Student: A methionine in a target loop touches both the framework and CDR2 of this nanobody. What are we looking at?

Target sequence: PPRIELENTKWFVENQVDNHSIVLDSVELNHSVQIFGCSNCTIIIKGKLNTVSMSNCKRTSVVVDTLVAAFDIAKCSNFGCQVMNHVPMIVIDQCDGGSIYLSKSSLSSEVVTSKSTSLNINVPNEEGDYAERAV

Starting nanobody: QVQLQESGGGLVQPGGSLRLSCAASGFTFSNAIMSWVRQAPGEGREWVSSIYLRKGTIFYAKSVKGRFTIARDNVKNTLYLLMDSLKSDDTAVYYCAKMPLEGGRFKLSWGQGTQVTVSS

Tutor: That is Met84 in the C-CAP/cofactor C-like domain of Schizosaccharomyces pombe adenylyl cyclase-associated protein. Numbering is sequential along each chain, without an antibody scheme. All structures and binding effects here are predictions, not experimental findings.

Student: What does the binder mutation p.Lys55His do in CDR2?

Tutor: Computed binding goes down. Histidine keeps lysine's packing against target Ser21 and Val23 and adds a hydrogen bond to Ser21. Contacts with target Ser61, Met84 and Tyr101 disappear elsewhere, which may outweigh that gain.

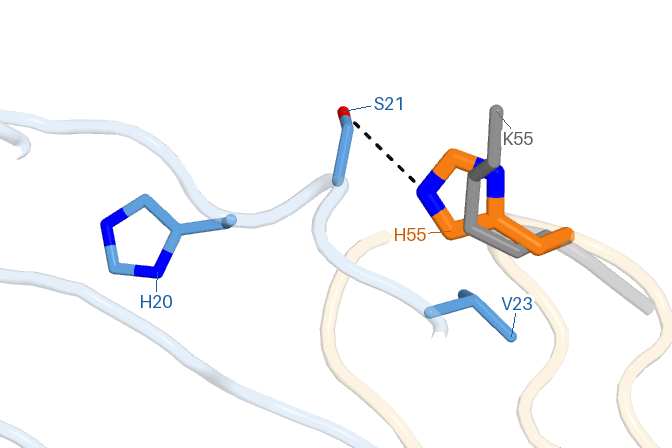
Binder p.Lys55His, with the old side chain gray, the new one orange, and target His20, Ser21 and Val23 blue. Only one of the repeated predictions is pictured each time, with dashes for its possible hydrogen bonds; the discussion ignores those that don't recur across predictions.

Student: And p.Gly103His/p.Gly104Gln/p.Leu108Tyr in CDR3?

Tutor: Predicted binding is about unchanged, so the parent sequence stays. His103 reaches target Arg59 and Phe79, and Tyr108 hydrogen-bonds to target Gln82 and Tyr130. However, Gln104 loses glycine's backbone bonds to target Ser99 and Tyr101, perhaps cancelling the gains.

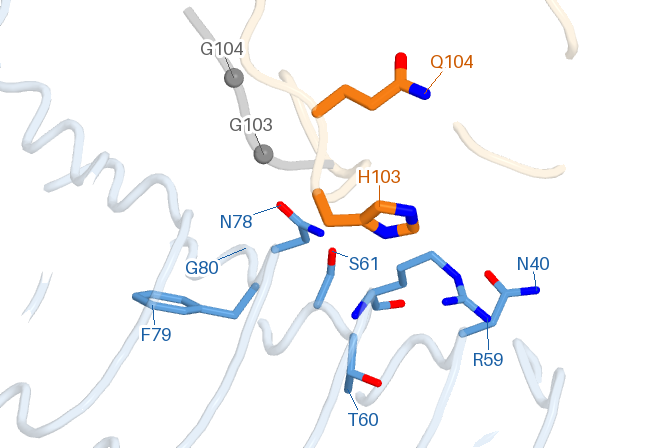
Mutations p.Gly103His/p.Gly104Gln among target residues including Arg59, Ser61 and Phe79.

Student: What about p.Phe106Met in that loop?

Tutor: Computed binding holds level, and phenylalanine stays. A backbone hydrogen bond replaces ring packing on target Tyr101, while binder Arg105 loses its salt bridge to target Glu132 without evident net cost.

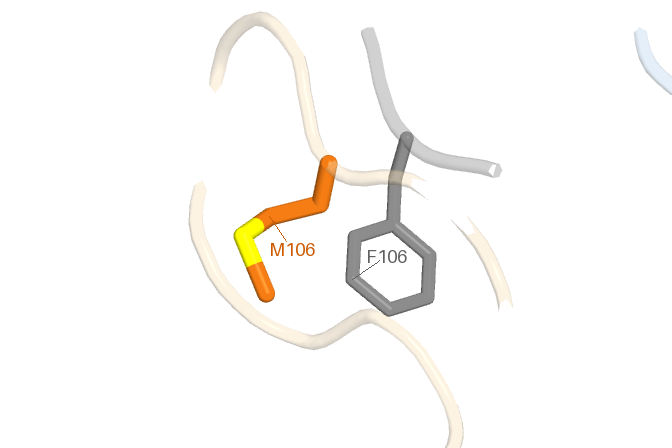
Mutation p.Phe106Met, with the parent overlaid on the mutant's pose.

Student: How does p.Met99Leu/p.Leu101Met/p.Leu108Ile fare?

Tutor: It is a far poorer predicted binder. In the parent sequence, Met99 and Leu108 rest against target Tyr130, and Leu101's backbone bonds to target Ser61. The mutant cannot be placed reliably, so contacts cannot identify the harmful CDR3 change.

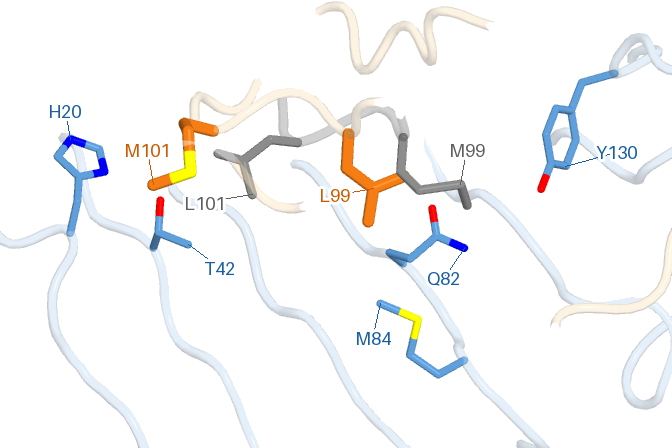
Mutations p.Met99Leu/p.Leu101Met with target His20, Thr42, Gln82, Met84 and Tyr130.

Student: And p.Arg105Gln by itself?

Tutor: Predicted binding is reduced. Neutral glutamine cannot keep the salt bridge to target Glu132. Since p.Phe106Met tolerates that loss, other changes may matter, such as binder Arg45 letting go of target Glu127.

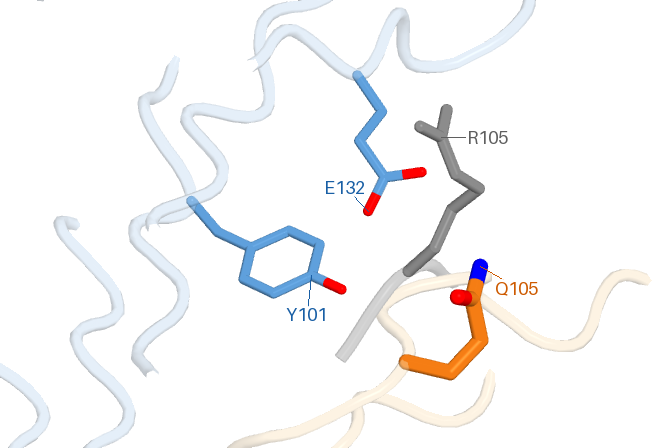
Mutation p.Arg105Gln with target Tyr101 and Glu132.

Student: What happens with p.Ala32Val/p.Leu101Met/p.Arg105Leu?

Tutor: Computed binding goes up, and this becomes the parent sequence. Met101 keeps the backbone bond to target Ser61, adds one to Thr42 and lays its flexible, nonpolar side chain against Val63. Neither Val32 in CDR1 nor Leu105 holds a steady contact. Met101 is a plausible contributor, but the mutations are not separated here.

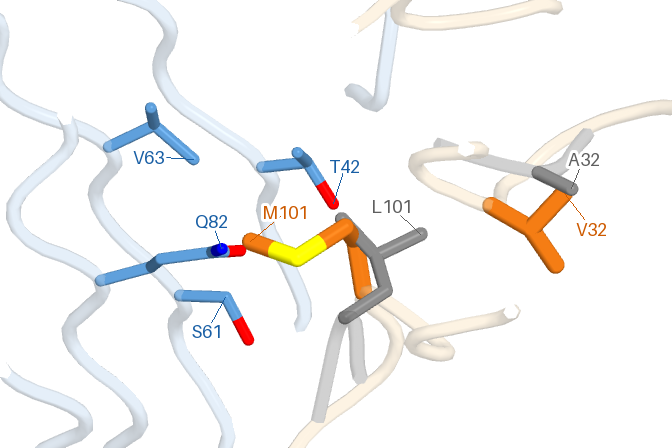
Mutations p.Ala32Val/p.Leu101Met with target Thr42, Ser61, Val63 and Gln82.

Student: From there, what does p.Ile33Leu/p.Met99Trp/p.Pro100Val do?

Tutor: It underperforms badly in silico. Bulky Trp99 extends its packing to target Gly80 and Cys81, but the nanobody shifts. Leu33 lacks isoleucine's hold on target Val63 and Met84, and binder Tyr52 leaves target Thr42 and Ile44. Position 100 has no stable contact either way.

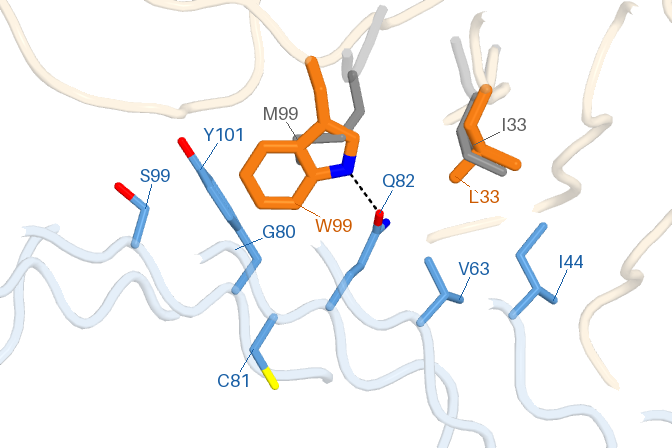
Mutations p.Ile33Leu/p.Met99Trp, parent overlaid, with target residues including Val63, Gly80, Gln82 and Tyr101.

Student: What about p.Arg54Tyr in CDR2?

Tutor: This is a poorer predicted binder. Tyrosine lies against target His20 and Ser21 but loses arginine's hydrogen bond to Ser21. The rigid ring may fit this polar edge less well.

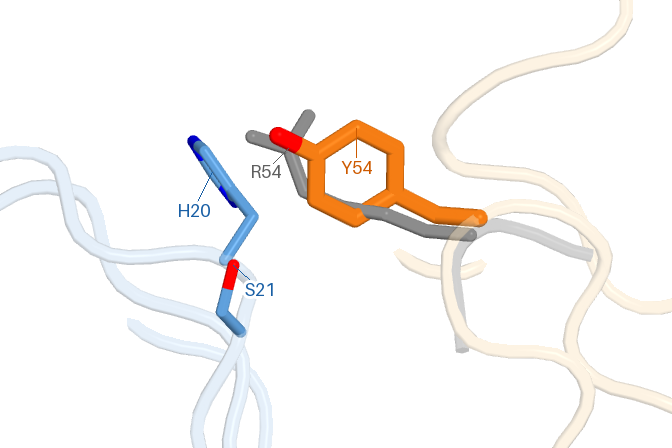
Mutation p.Arg54Tyr beside target His20 and Ser21.

Student: And p.Ile33Leu alone?

Tutor: Predicted binding is improved, and Leu33 joins the parent sequence. It keeps target Met84 but gives up packing on Val63, so the contacts do not explain the gain. The earlier triple's decline probably involves position 99, position 100 or the combination.

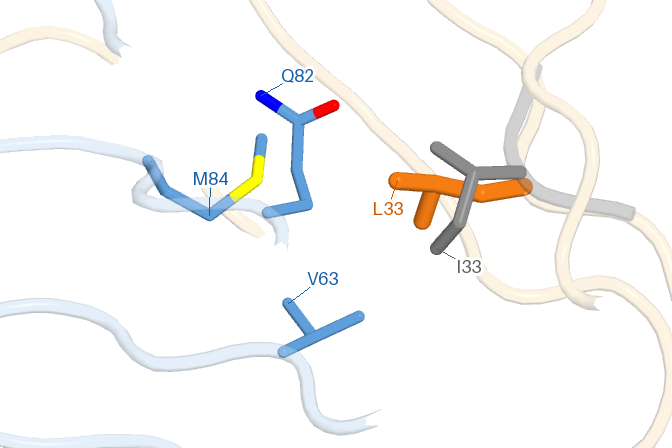
Mutation p.Ile33Leu with target Val63, Gln82 and Met84.

Student: What does p.Asn31Asp do, also in CDR1?

Tutor: Computed binding hardly moves, and asparagine stays. Both side chains touch target His20, and the added charge brings no apparent benefit.

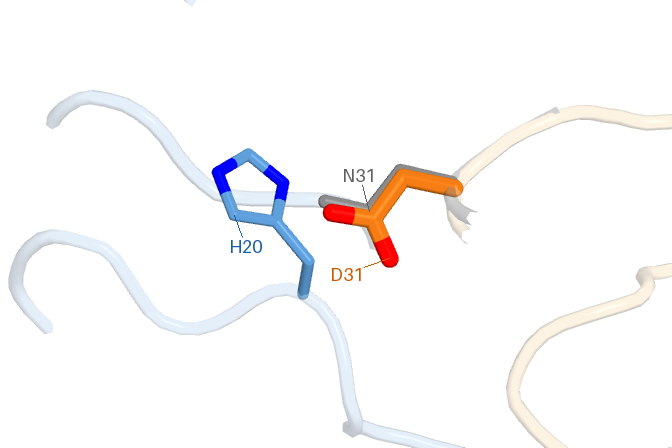
Mutation p.Asn31Asp beside target His20.

Student: And p.Tyr52Lys in CDR2?

Tutor: Computed binding drops sharply, with no reliable pose. Tyrosine covers target Thr42 and Ile44 and hydrogen-bonds to the His20 backbone. A flexible, charged lysine probably cannot fill both roles.

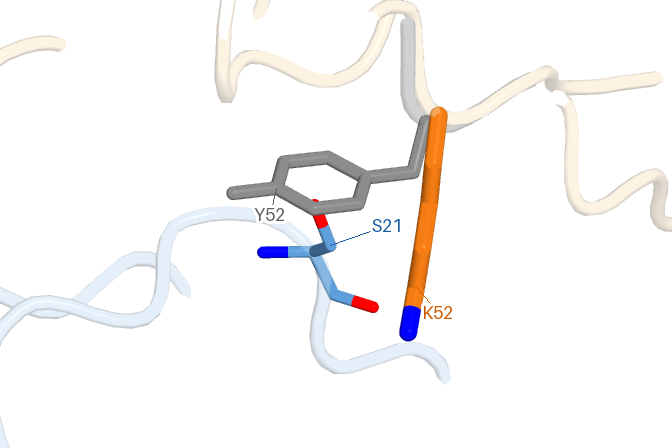
Mutation p.Tyr52Lys, parent overlaid, with target Ser21.

Student: How about p.Asn31Leu/p.Arg54Tyr/p.Met99Lys?

Tutor: Predicted binding is greatly reduced. The parent's Asn31 and Arg54 meet target His20, while its Met99 grazes target Gln82 and Tyr130. The mutant's placement is too uncertain to compare, though p.Arg54Tyr is already unfavorable alone.

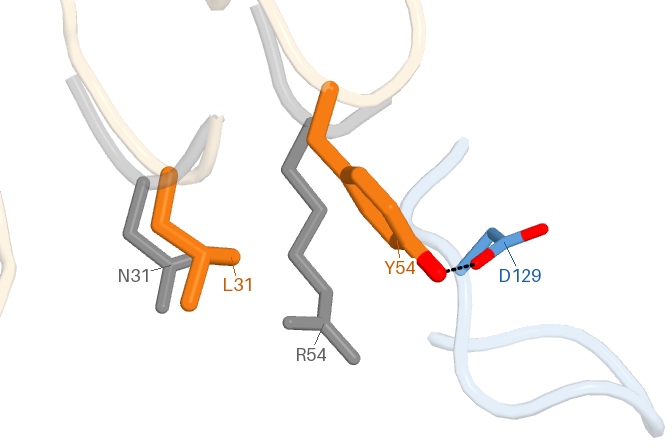
Mutations p.Asn31Leu/p.Arg54Tyr, parent overlaid, with target Asp129.

Student: What comes of p.Ser30Gly/p.Met101Leu/p.Leu105Lys?

Tutor: It roughly matches the parent sequence in silico and is not kept. Position 30 stays out of contact, Leu101 covers target Thr42 and Val63 as methionine does, and Lys105 restores the salt bridge to target Glu132. Methionine therefore seems replaceable, and the bridge brings no clear net gain.

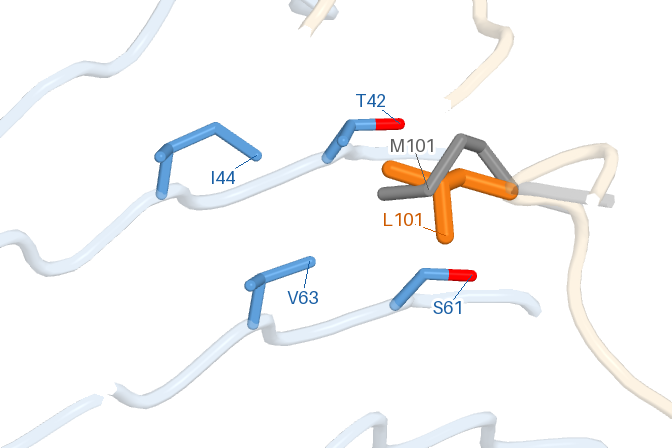
Mutation p.Met101Leu with target Thr42, Ile44, Ser61 and Val63.

Student: And p.Met99Thr/p.Gly104Ser/p.Phe106Val?

Tutor: Predicted binding is essentially unchanged, so the parent sequence stands. Thr99, like methionine, only brushes target Gln82. Position 104 switches its backbone bond from target Asn78 to Ser99, and Val106 trades a backbone bond for packing against target Tyr101 and Tyr130.

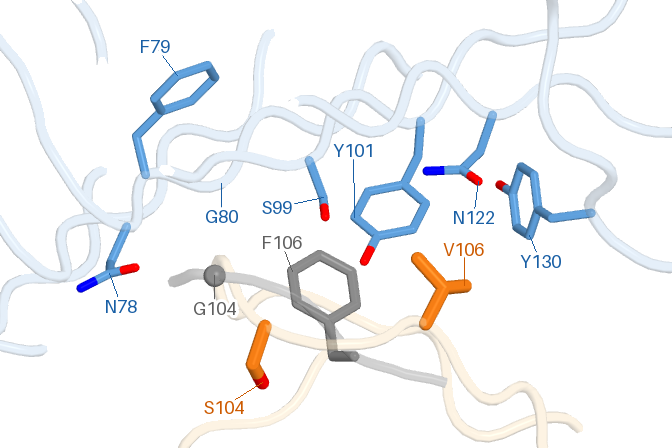
Mutations p.Gly104Ser/p.Phe106Val with target residues including Asn78, Ser99, Tyr101 and Tyr130.

Student: What about p.Tyr52Leu/p.Gly104Leu/p.Leu105Tyr?

Tutor: This is a much poorer predicted binder, with no dependable pose. Leu52 lacks the ring and hydroxyl that suit target Thr42, Ile44 and His20. Added bulk at 104 and 105 could also disturb CDR3, so the cause remains open.

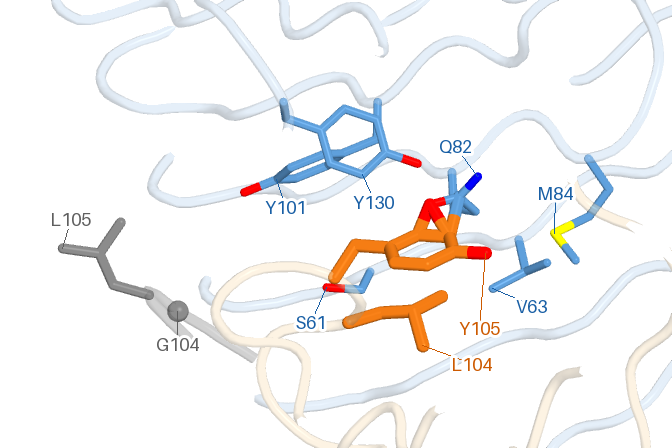
Mutations p.Gly104Leu/p.Leu105Tyr, parent overlaid, with target residues including Gln82, Met84 and Tyr101.

Student: And p.Glu102Asp in CDR3?

Tutor: Computed binding probably goes down, so glutamate stays. It skims target His20, Arg59 and Ser61, whereas the shorter aspartate skims only His20. Binder Leu33 also loses target Met84, but gains elsewhere leave the explanation unclear.

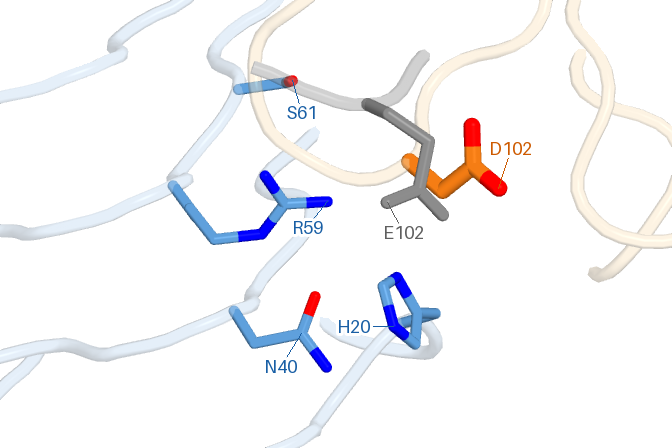
Mutation p.Glu102Asp with target His20, Asn40, Arg59 and Ser61.

Student: What does p.Ile58Glu do in CDR2?

Tutor: It outperforms the parent sequence in silico and is carried forward. The backbone bond to target Lys46 persists, and CDR3 gains backbone bonds to target Tyr101 and Asp129. A negative charge near that lysine may help, although no salt bridge appears.

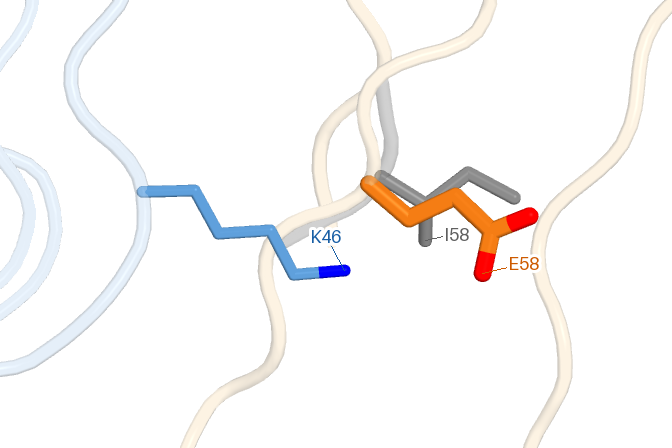
Mutation p.Ile58Glu beside target Lys46.

Student: And p.Ser50Leu/p.Tyr52Trp/p.Pro100Leu?

Tutor: Predicted binding falls steeply. Leu50 reaches target Gln82 and Met84, and Trp52 still covers target Thr42 and Ile44 but lacks the His20 hydrogen bond. Leu100 loses proline's contacts with target Gln82, Tyr101 and Tyr130. The nanobody shifts, perhaps to accommodate the larger side chains.

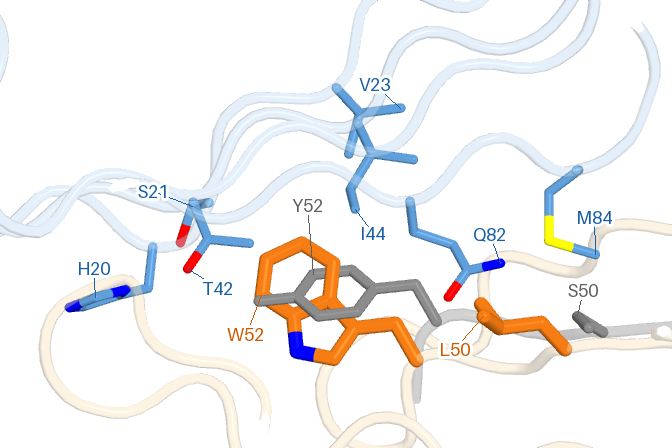
Mutations p.Ser50Leu/p.Tyr52Trp with target residues including His20, Thr42, Ile44 and Met84.

Student: Which design comes out best overall?

Tutor: The one carrying p.Ala32Val/p.Ile33Leu/p.Ile58Glu/p.Leu101Met/p.Arg105Leu. It is a far better predicted binder than the start, with a confidently modelled interface.

Final nanobody: QVQLQESGGGLVQPGGSLRLSCAASGFTFSNVLMSWVRQAPGEGREWVSSIYLRKGTEFYAKSVKGRFTIARDNVKNTLYLLMDSLKSDDTAVYYCAKMPMEGGLFKLSWGQGTQVTVSS

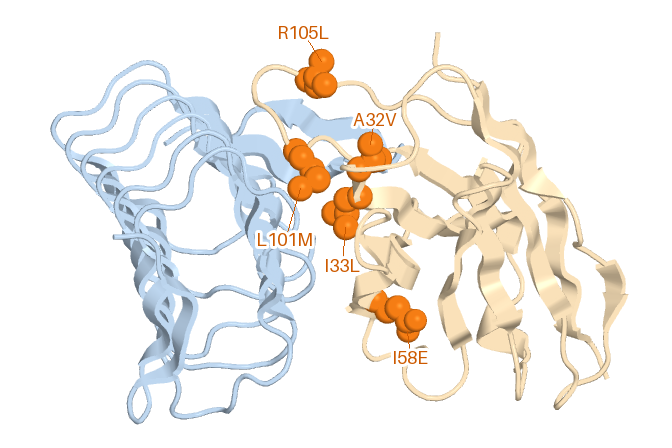
The final complex, target pale blue and binder pale orange, with side chains that differ from the start as orange spheres.

Student: So what does this target want from a binder?

Tutor: The predictions favor aromatic and nonpolar cover for target Ile44, Val63 and Met84, supplied by binder Tyr52, Phe59, Trp47 and Leu33. Leucine beats isoleucine at 33, while Phe59 and Trp47 are never varied. Around that patch, they favor binder Arg54 and Lys55 near target Ser21, and binder Glu58 near target Lys46.

In CDR3, they favor backbone hydrogen bonds to the target's strands, methionine or leucine at 101, and Pro100 and Leu108 against target Tyr130. A salt bridge from 105 appears optional.

They argue against histidine at 55, tyrosine at 54, glutamine at 105, and replacing binder Tyr52 or Pro100, though the proline evidence comes only from combined mutations. Extra packing is a poor trade in these predictions when the nanobody shifts and loses its existing contacts.